# Tuning a minibinder against endoribonuclease YbeY

The target was endoribonuclease YbeY from a Cloacimonadota bacterium.

Target sequence: MNTPKIKTQIENCSQYIIDEKIFFDVLKLIIQQEKLDEDSSVFLRLTDDDSIKILNKKYLGRDEFTDVISFSAEIPQSSFLGNIIIDVNVANRQKGMATFKDELQKLFLHALLHLLGYDHLAEKKMLEMSEKEQQYLNIIREK

Starting minibinder: SEEEELAGLSPEEKELYRKIIEILKKIKNEEDFKKGVKEVAKLQRKFGSKSIFMLSRVILDRPDLDVDQKFLNGLYRVLYDLSQ

Computed backbone of the complex, before any changes:
Amino acid sequence: MNTPKIKTQIENCSQYIIDEKIFFDVLKLIIQQEKLDEDSSVFLRLTDDDSIKILNKKYLGRDEFTDVISFSAEIPQSSFLGNIIIDVNVANRQKGMATFKDELQKLFLHALLHLLGYDHLAEKKMLEMSEKEQQYLNIIREK
Amino acid sequence: SEEEELAGLSPEEKELYRKIIEILKKIKNEEDFKKGVKEVAKLQRKFGSKSIFMLSRVILDRPDLDVDQKFLNGLYRVLYDLSQ
């Protein structure tokens, strides 16, 4: 009997209509570029209320505004990467000249890199994460 | 409300969601955690890979369930290991 693989789940708790494909496109790219297990998965929640603030304080110890948070289950070598929460109202407000899709993909990409451990690098390596983020955004937006 | 937290879930998924809440409410120390692991393992065998995502849904819906993060991480580990 085959054990079912853990698959990415996207839960849209917002009033926005959002095509989930935009997140799978990012995940596929990151799996390929970071050489992750092909079965890598996340739990993604899209929210438009203030719950992200409560969650940020409880799980990350931060009492501050944020547009996206992520937290790992801290399972070594796990293909389940963890949980990501995006505030889509914040994304819509801060996108500037970018599209809503572009901003959502940027926030999701940023969260994925954090789950992969780029955020525990010393601050002197923050440029490396930023460079990777921009490189991957360029690839996603090329057609 | 419970109606909002359960929105969009099948009857099977609602059962799983409620059972996870009941398990989390009991975990106050290491001995409770060990019992919780056994209960979560039964959920994994019955509901499969839905269990890990339902844990995520519960912890996001119910930050008021005062469970130490080390125990949450342990439950994720059990669910992941059993899914392999």

All structures and outcomes here came from computer predictions of the interface, and none was checked by experiment.

## The target's strands and flanking loops

The first design combined Leu60→Pro with Tyr80→Leu and scored far below the starting binder, which remained the current lead. Leu60, in the binder's fourth helix, had nestled against the target's Phe43, Arg45, Leu55, Phe71 and Ile85. Tyr80, in the fifth, had touched target Ile6, Ile75, Ser78 and Phe80 and hydrogen-bonded to Ser79. No reliable complex emerged, perhaps because proline distorts helices and leucine lacks tyrosine's hydroxyl.

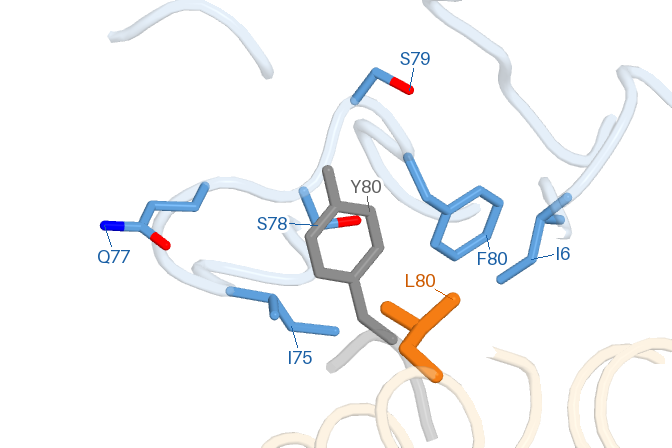
Tyr80→Leu near target Ile6, Ile75, Ser79 and Phe80, with the old side chain gray, the new one orange and target residues blue. Throughout, dashed lines are the polar contacts of just the one model drawn; the description keeps to bonds found in a majority of the models.

Leu60→His with Leu72→Tyr also fell far below the current lead, with no dependable binding arrangement. Histidine brought a polar ring to leucine's largely greasy site, a plausible mismatch. Binder Leu72 had only grazed target Tyr59, but the bulkier tyrosine could have contributed too.

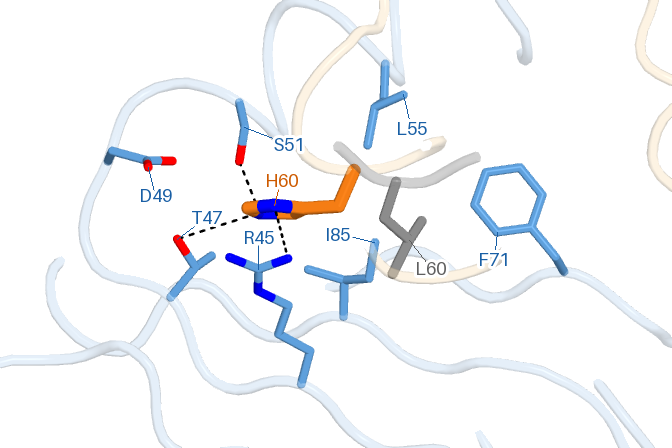
Leu60→His beside target Arg45, Leu55, Phe71 and Ile85.

Two replacements in binder loops, Asp66→Asn and Gln84→Glu, scored far below the current lead. Asn66 turned a glancing contact with target Lys58 into a hydrogen bond, while binder Pro63 lost its backbone bond to that lysine. Position 84 went from brushing target Thr3 to brushing Lys5, and binder Asn73 gained a hydrogen bond to target Glu74. These modest shifts did not explain so large a drop.

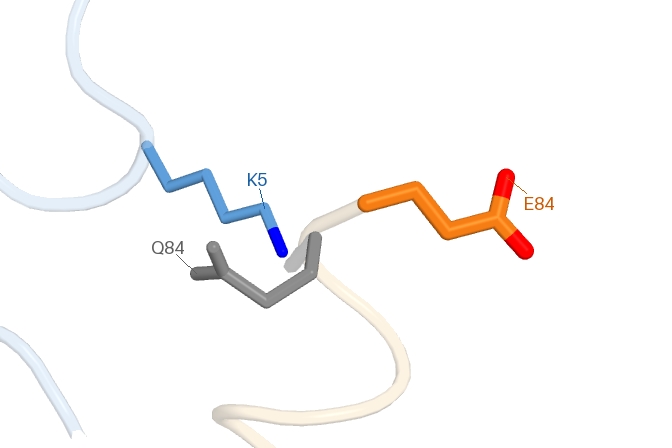
Gln84→Glu near target Lys5.

Arg57→Lys together with Asn73→Phe scored above the starting binder and became the current lead. Lysine kept arginine's salt bridge to target Glu11, still near the like charge of target Arg45. On the fifth helix, Phe73 lay against target Glu74, whereas asparagine had touched Ala73. Binder Gln69 also gained contact with target Tyr59, including a hydrogen bond to its backbone. Better seating of that helix may have helped, though neither replacement was tested alone.

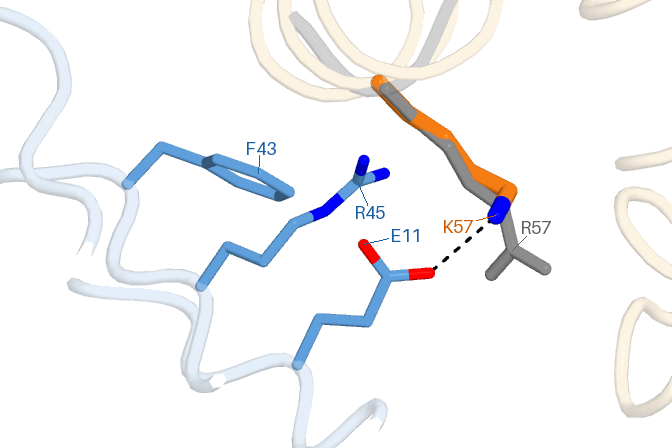
Arg57→Lys with target Glu11, Phe43 and Arg45.

## The target's helix and the neighboring strands

With Leu60→Met and Pro63→Glu, the design landed far below the current lead. Methionine retained leucine's partners and added target Asn83. In the binder loop, Pro63 had rested on Ile54, Leu55 and Lys58 of the target's helix. Glutamate kept the Ile54 contact and the backbone bond to Lys58 but gave up the remaining packing. Losing proline's rigid, nonpolar ring seemed the likelier cause, without ruling out methionine.

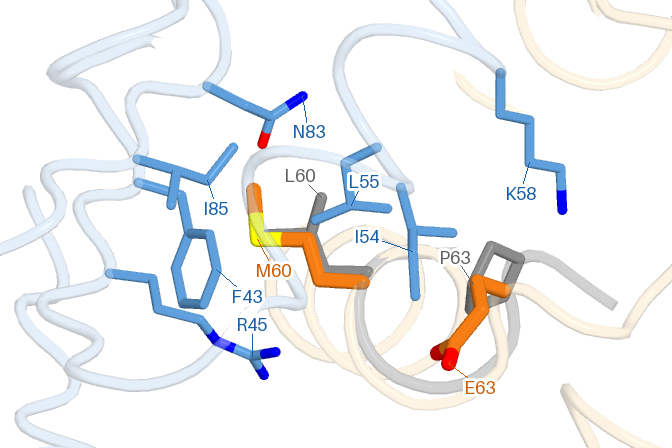
Leu60→Met and Pro63→Glu among target Phe43, Arg45, Ile54, Leu55 and Lys58.

Phe53→Leu plus Phe73→Val scored about level with the current lead, which was retained. Binder Phe53 had spread across target Ile6, Lys7, Gln9, Phe43 and Phe80, whereas leucine reached only Ile6 and Gln9. Val73 still touched target Glu74, and binder Lys57 picked up target Phe43. Apparently neither position strictly needed an aromatic ring.

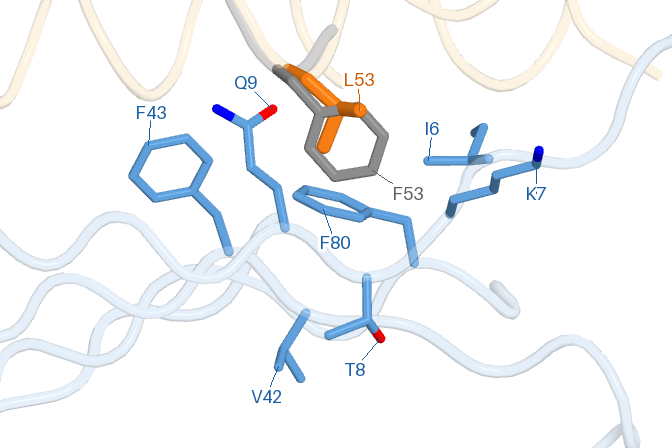
Phe53→Leu near target Ile6, Gln9, Phe43 and Phe80.

The pairing of Phe53→Met and Gln69→Leu came in above the current lead and took its place, carrying Lys57 and Phe73 forward. Methionine lost target Lys7 but added Thr8 and Val42, its flexible chain perhaps following the surface more closely. On the fifth helix, Leu69 traded the hydrogen bond to target Tyr59 for nonpolar contact with both Tyr59 and Phe71. Binder Ser49 also bonded to the backbone of target Lys5, and Lys57 met target Phe43. Either replacement could have driven the gain.

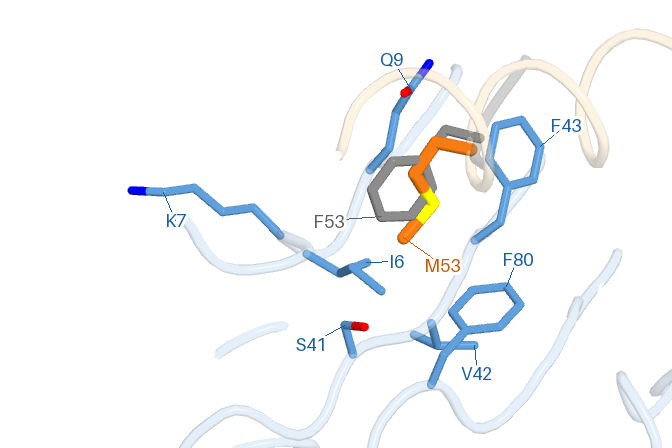
Phe53→Met beside target Ile6, Gln9, Val42 and Phe43.

## The target's loops and the Phe43 surface

Reverting Phe73→Asn while making Tyr76→Leu put the design far below the current lead. On the fifth helix, Tyr76 had covered target Ala73, Ile75 and Phe80 and hydrogen-bonded to Asn83. Leucine touched only Ala73, as did binder Asn73, which gave up phenylalanine's contacts with target Phe71 and Glu74. Pro63 again lost its backbone bond to target Lys58. Since asparagine had been workable in the starting binder, suspicion fell mainly on losing tyrosine's reach and hydroxyl.

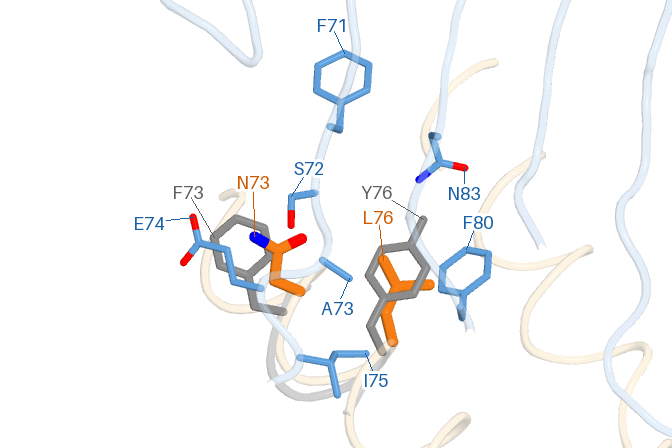
Tyr76→Leu and Phe73→Asn near target Phe71, Ala73, Ile75, Phe80 and Asn83.

Met53→Val with Lys57→Asn scored far below the current lead and yielded no trustworthy complex. Both shortened side chains on the fourth helix. Valine probably could not span methionine's patch, from target Ile6 to Phe43, and neutral asparagine could not form lysine's salt bridge to target Glu11.

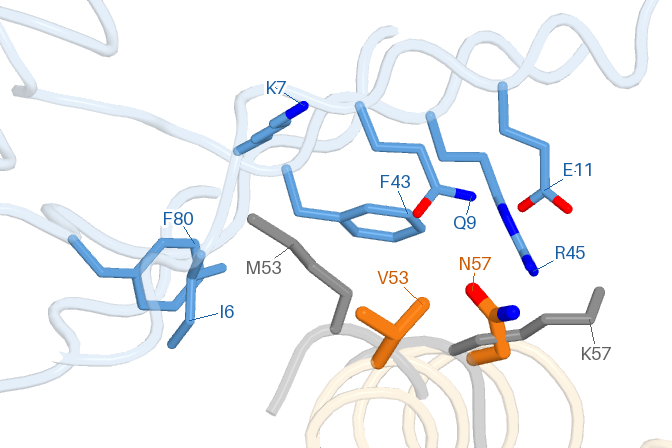
Met53→Val and Lys57→Asn facing target Ile6, Gln9, Glu11 and Phe43.

Ser49→Phe and Met53→Leu left the score essentially unchanged, so the current lead stood. On the fourth helix, Phe49 exchanged serine's contacts with target Lys5 and Ile6 for Lys7 and Phe80. Leu53 held only target Gln9 and Phe43, while binder Ile52, Tyr80 and Ser83 all lost target Ile6. The new ring may have compensated, suggesting that this edge could be covered in different ways.

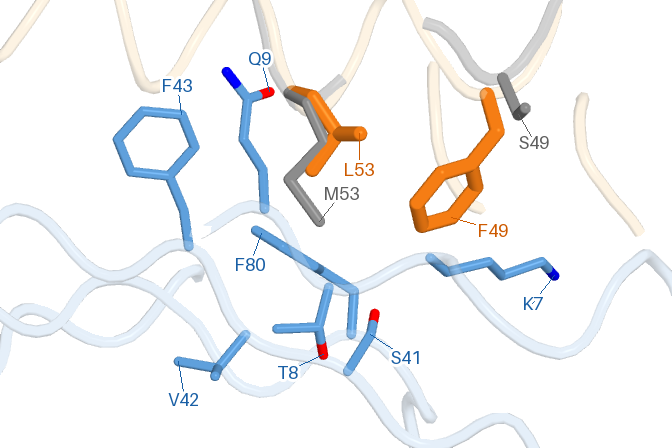
Met53→Leu and Ser49→Phe near target Lys7, Gln9, Phe43 and Phe80.

A design carrying Asp61→Asn and Tyr76→Leu dropped far below the current lead, and its placement on the target was uncertain. Asp61, on the fourth helix, had formed a salt bridge with target Arg45, albeit near the like charge of Glu11. Asparagine removed that charge, and leucine again removed the hydroxyl suited to target Asn83. The repeat strengthened the case for Tyr76 without isolating it.

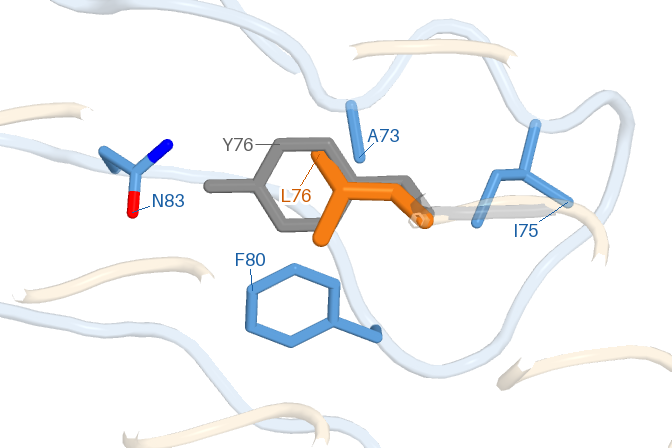
Tyr76→Leu overlaid on the earlier design's pose, with target Ala73, Ile75, Phe80 and Asn83.

## The middle of the interface

Ser56→Arg with Ile59→Leu scored far below the current lead, without a convincing complex. In the fourth helix, little Ser56 had sat against target Phe43 and hydrogen-bonded to Asn83, a spot probably too tight for arginine. Binder Ile59 had touched target Phe71 and made a backbone hydrogen bond with target Tyr59. Leucine was the milder change, though its different branching might have mattered.

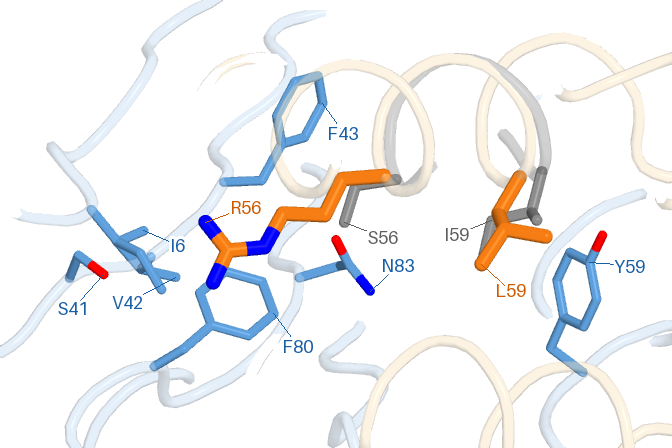
Ser56→Arg and Ile59→Leu overlaid on the earlier design's pose, with target Phe43, Tyr59, Phe80 and Asn83.

Far below the current lead, too, was Ser56→Leu combined with Leu65→Glu, which gave no reliable placement. Leu65, in a binder loop, had only skimmed target Lys58. Leucine at 56 added bulk and could not reproduce serine's bond to target Asn83. Like the arginine result, this suggested a need for something small there.

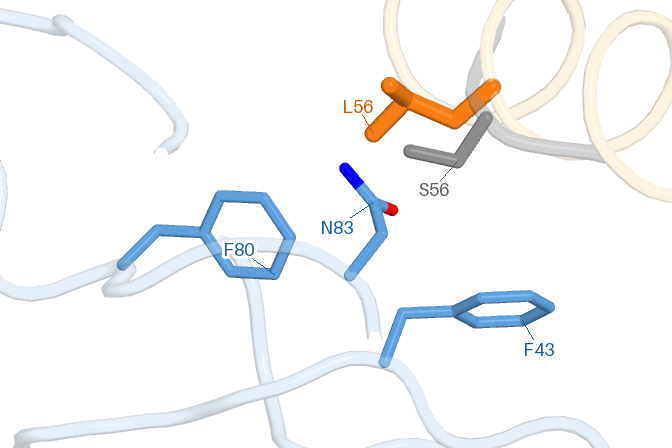
Ser56→Leu beside target Phe43, Phe80 and Asn83.

Lys57→Ile and Pro63→Gly together scored far below the current lead, leaving the binding arrangement unresolved. Isoleucine could not pair with target Glu11 as lysine had. Glycine removed the ring that had leaned on target Ile54, Leu55 and Lys58, and probably loosened the binder loop.

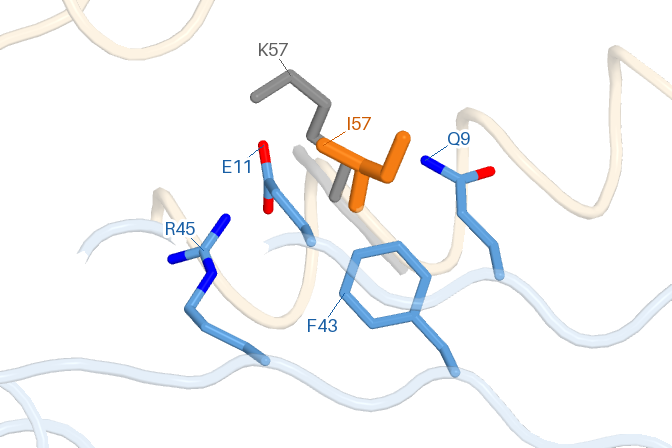
Lys57→Ile overlaid on the earlier design's pose, with target Gln9, Glu11, Phe43 and Arg45.

## Around the target's Glu11, Arg45 and Ser79

Combining Lys57→Glu with Tyr80→Trp sent the score far below the current lead, with no credible complex. The charge reversal would have set a carboxylate against target Glu11, and any attraction to nearby Arg45 did not rescue the design. Tryptophan stayed aromatic but was larger and lacked the hydroxyl available for bonding to target Ser79.

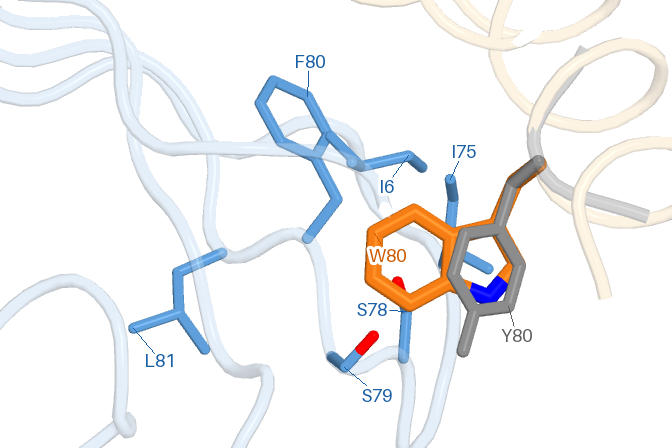
Tyr80→Trp overlaid on the earlier design's pose, with target Ile6, Ile75, Ser79 and Phe80.

Leu60→Gly with Tyr80→Lys likewise came out far below the current lead and could not be placed reliably. Glycine removed the side chain covering target Phe43, Arg45, Leu55 and Ile85, and may have weakened the helix. Lysine put a charge where a ring had met target Ile6, Ile75 and Phe80, plausibly a poor fit for those nonpolar neighbors.

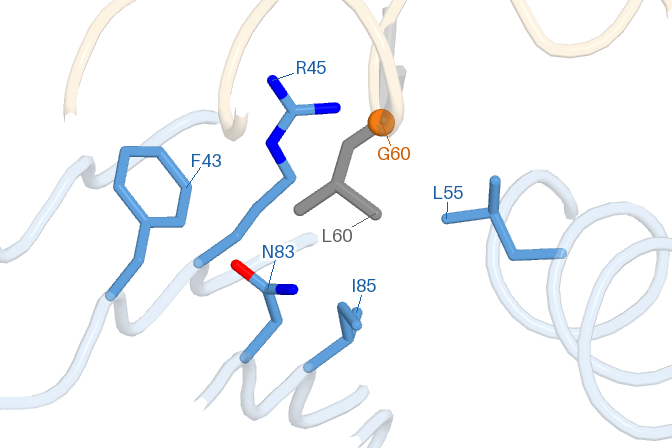
Leu60→Gly overlaid on the earlier design's pose, with target Phe43, Arg45, Leu55 and Ile85.

The replacements Met53→Thr and Arg77→Val scored far below the current lead, again without a dependable complex. Arg77, on the fifth helix, had only lightly touched target Ile75 and Pro76, whereas Met53 had reached across target Ile6, Val42, Phe43 and Phe80. Threonine, like valine earlier, is short and branches next to the backbone, which may have suited neither the patch nor the helix.

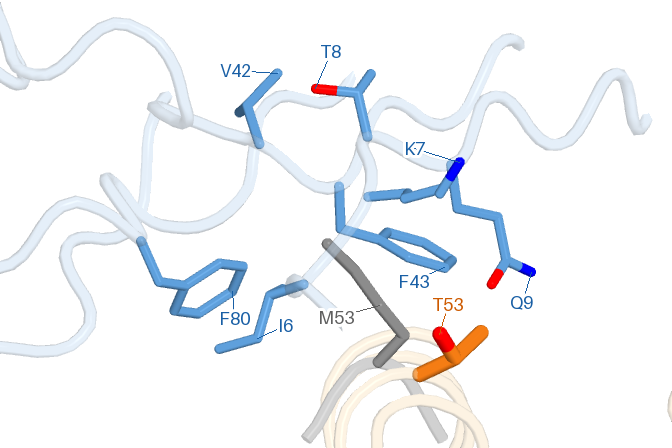
Met53→Thr overlaid on the earlier design's pose, with target Ile6, Gln9, Val42, Phe43 and Phe80.

## What this target wanted from a binder

The best design overall carried Phe53→Met, Arg57→Lys, Gln69→Leu and Asn73→Phe. It scored above the starting binder, and its interface was predicted with confidence.

Its sequence: SEEEELAGLSPEEKELYRKIIEILKKIKNEEDFKKGVKEVAKLQRKFGSKSIMMLSKVILDRPDLDVDLKFLFGLYRVLYDLSQ

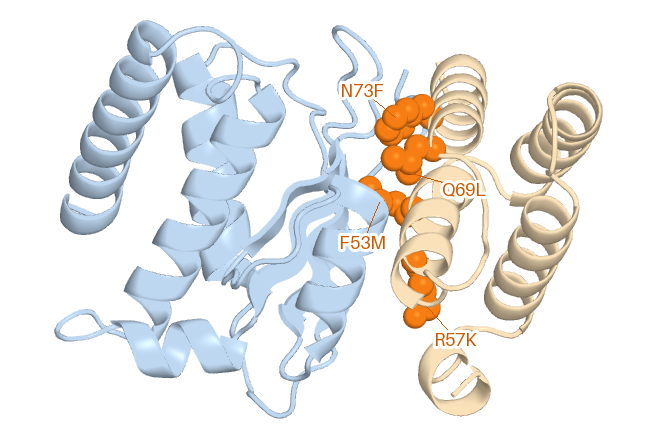
The whole final complex, with the target pale blue, the binder pale orange and side chains that differ from the start as orange spheres.

Because replacements always came in pairs, each positional preference remained an inference. Along the binder's fourth helix, the predictions favored a sizeable nonpolar residue at 53 (methionine, with phenylalanine and leucine workable), a small serine at 56 facing target Asn83, and leucine at 60 over target Phe43, Leu55 and Ile85. They also favored a positive residue at 57 for target Glu11 and, more tentatively, aspartate at 61 for target Arg45.

Further along, the preferred binder residues were Pro63 against the target's helix, nonpolar side chains at 69 and 73 near target Phe71, and tyrosines at 76 and 80. Those tyrosines combined contact with target Ile75 and Phe80 with hydrogen bonds to Asn83 and Ser79, respectively.

The predictions argued against short branched residues at binder position 53, bulk at 56 and loss of the positive charge at 57. Every design that replaced Leu60, Pro63 or either tyrosine scored far below its lead, while positions 49 and 73 appeared more forgiving.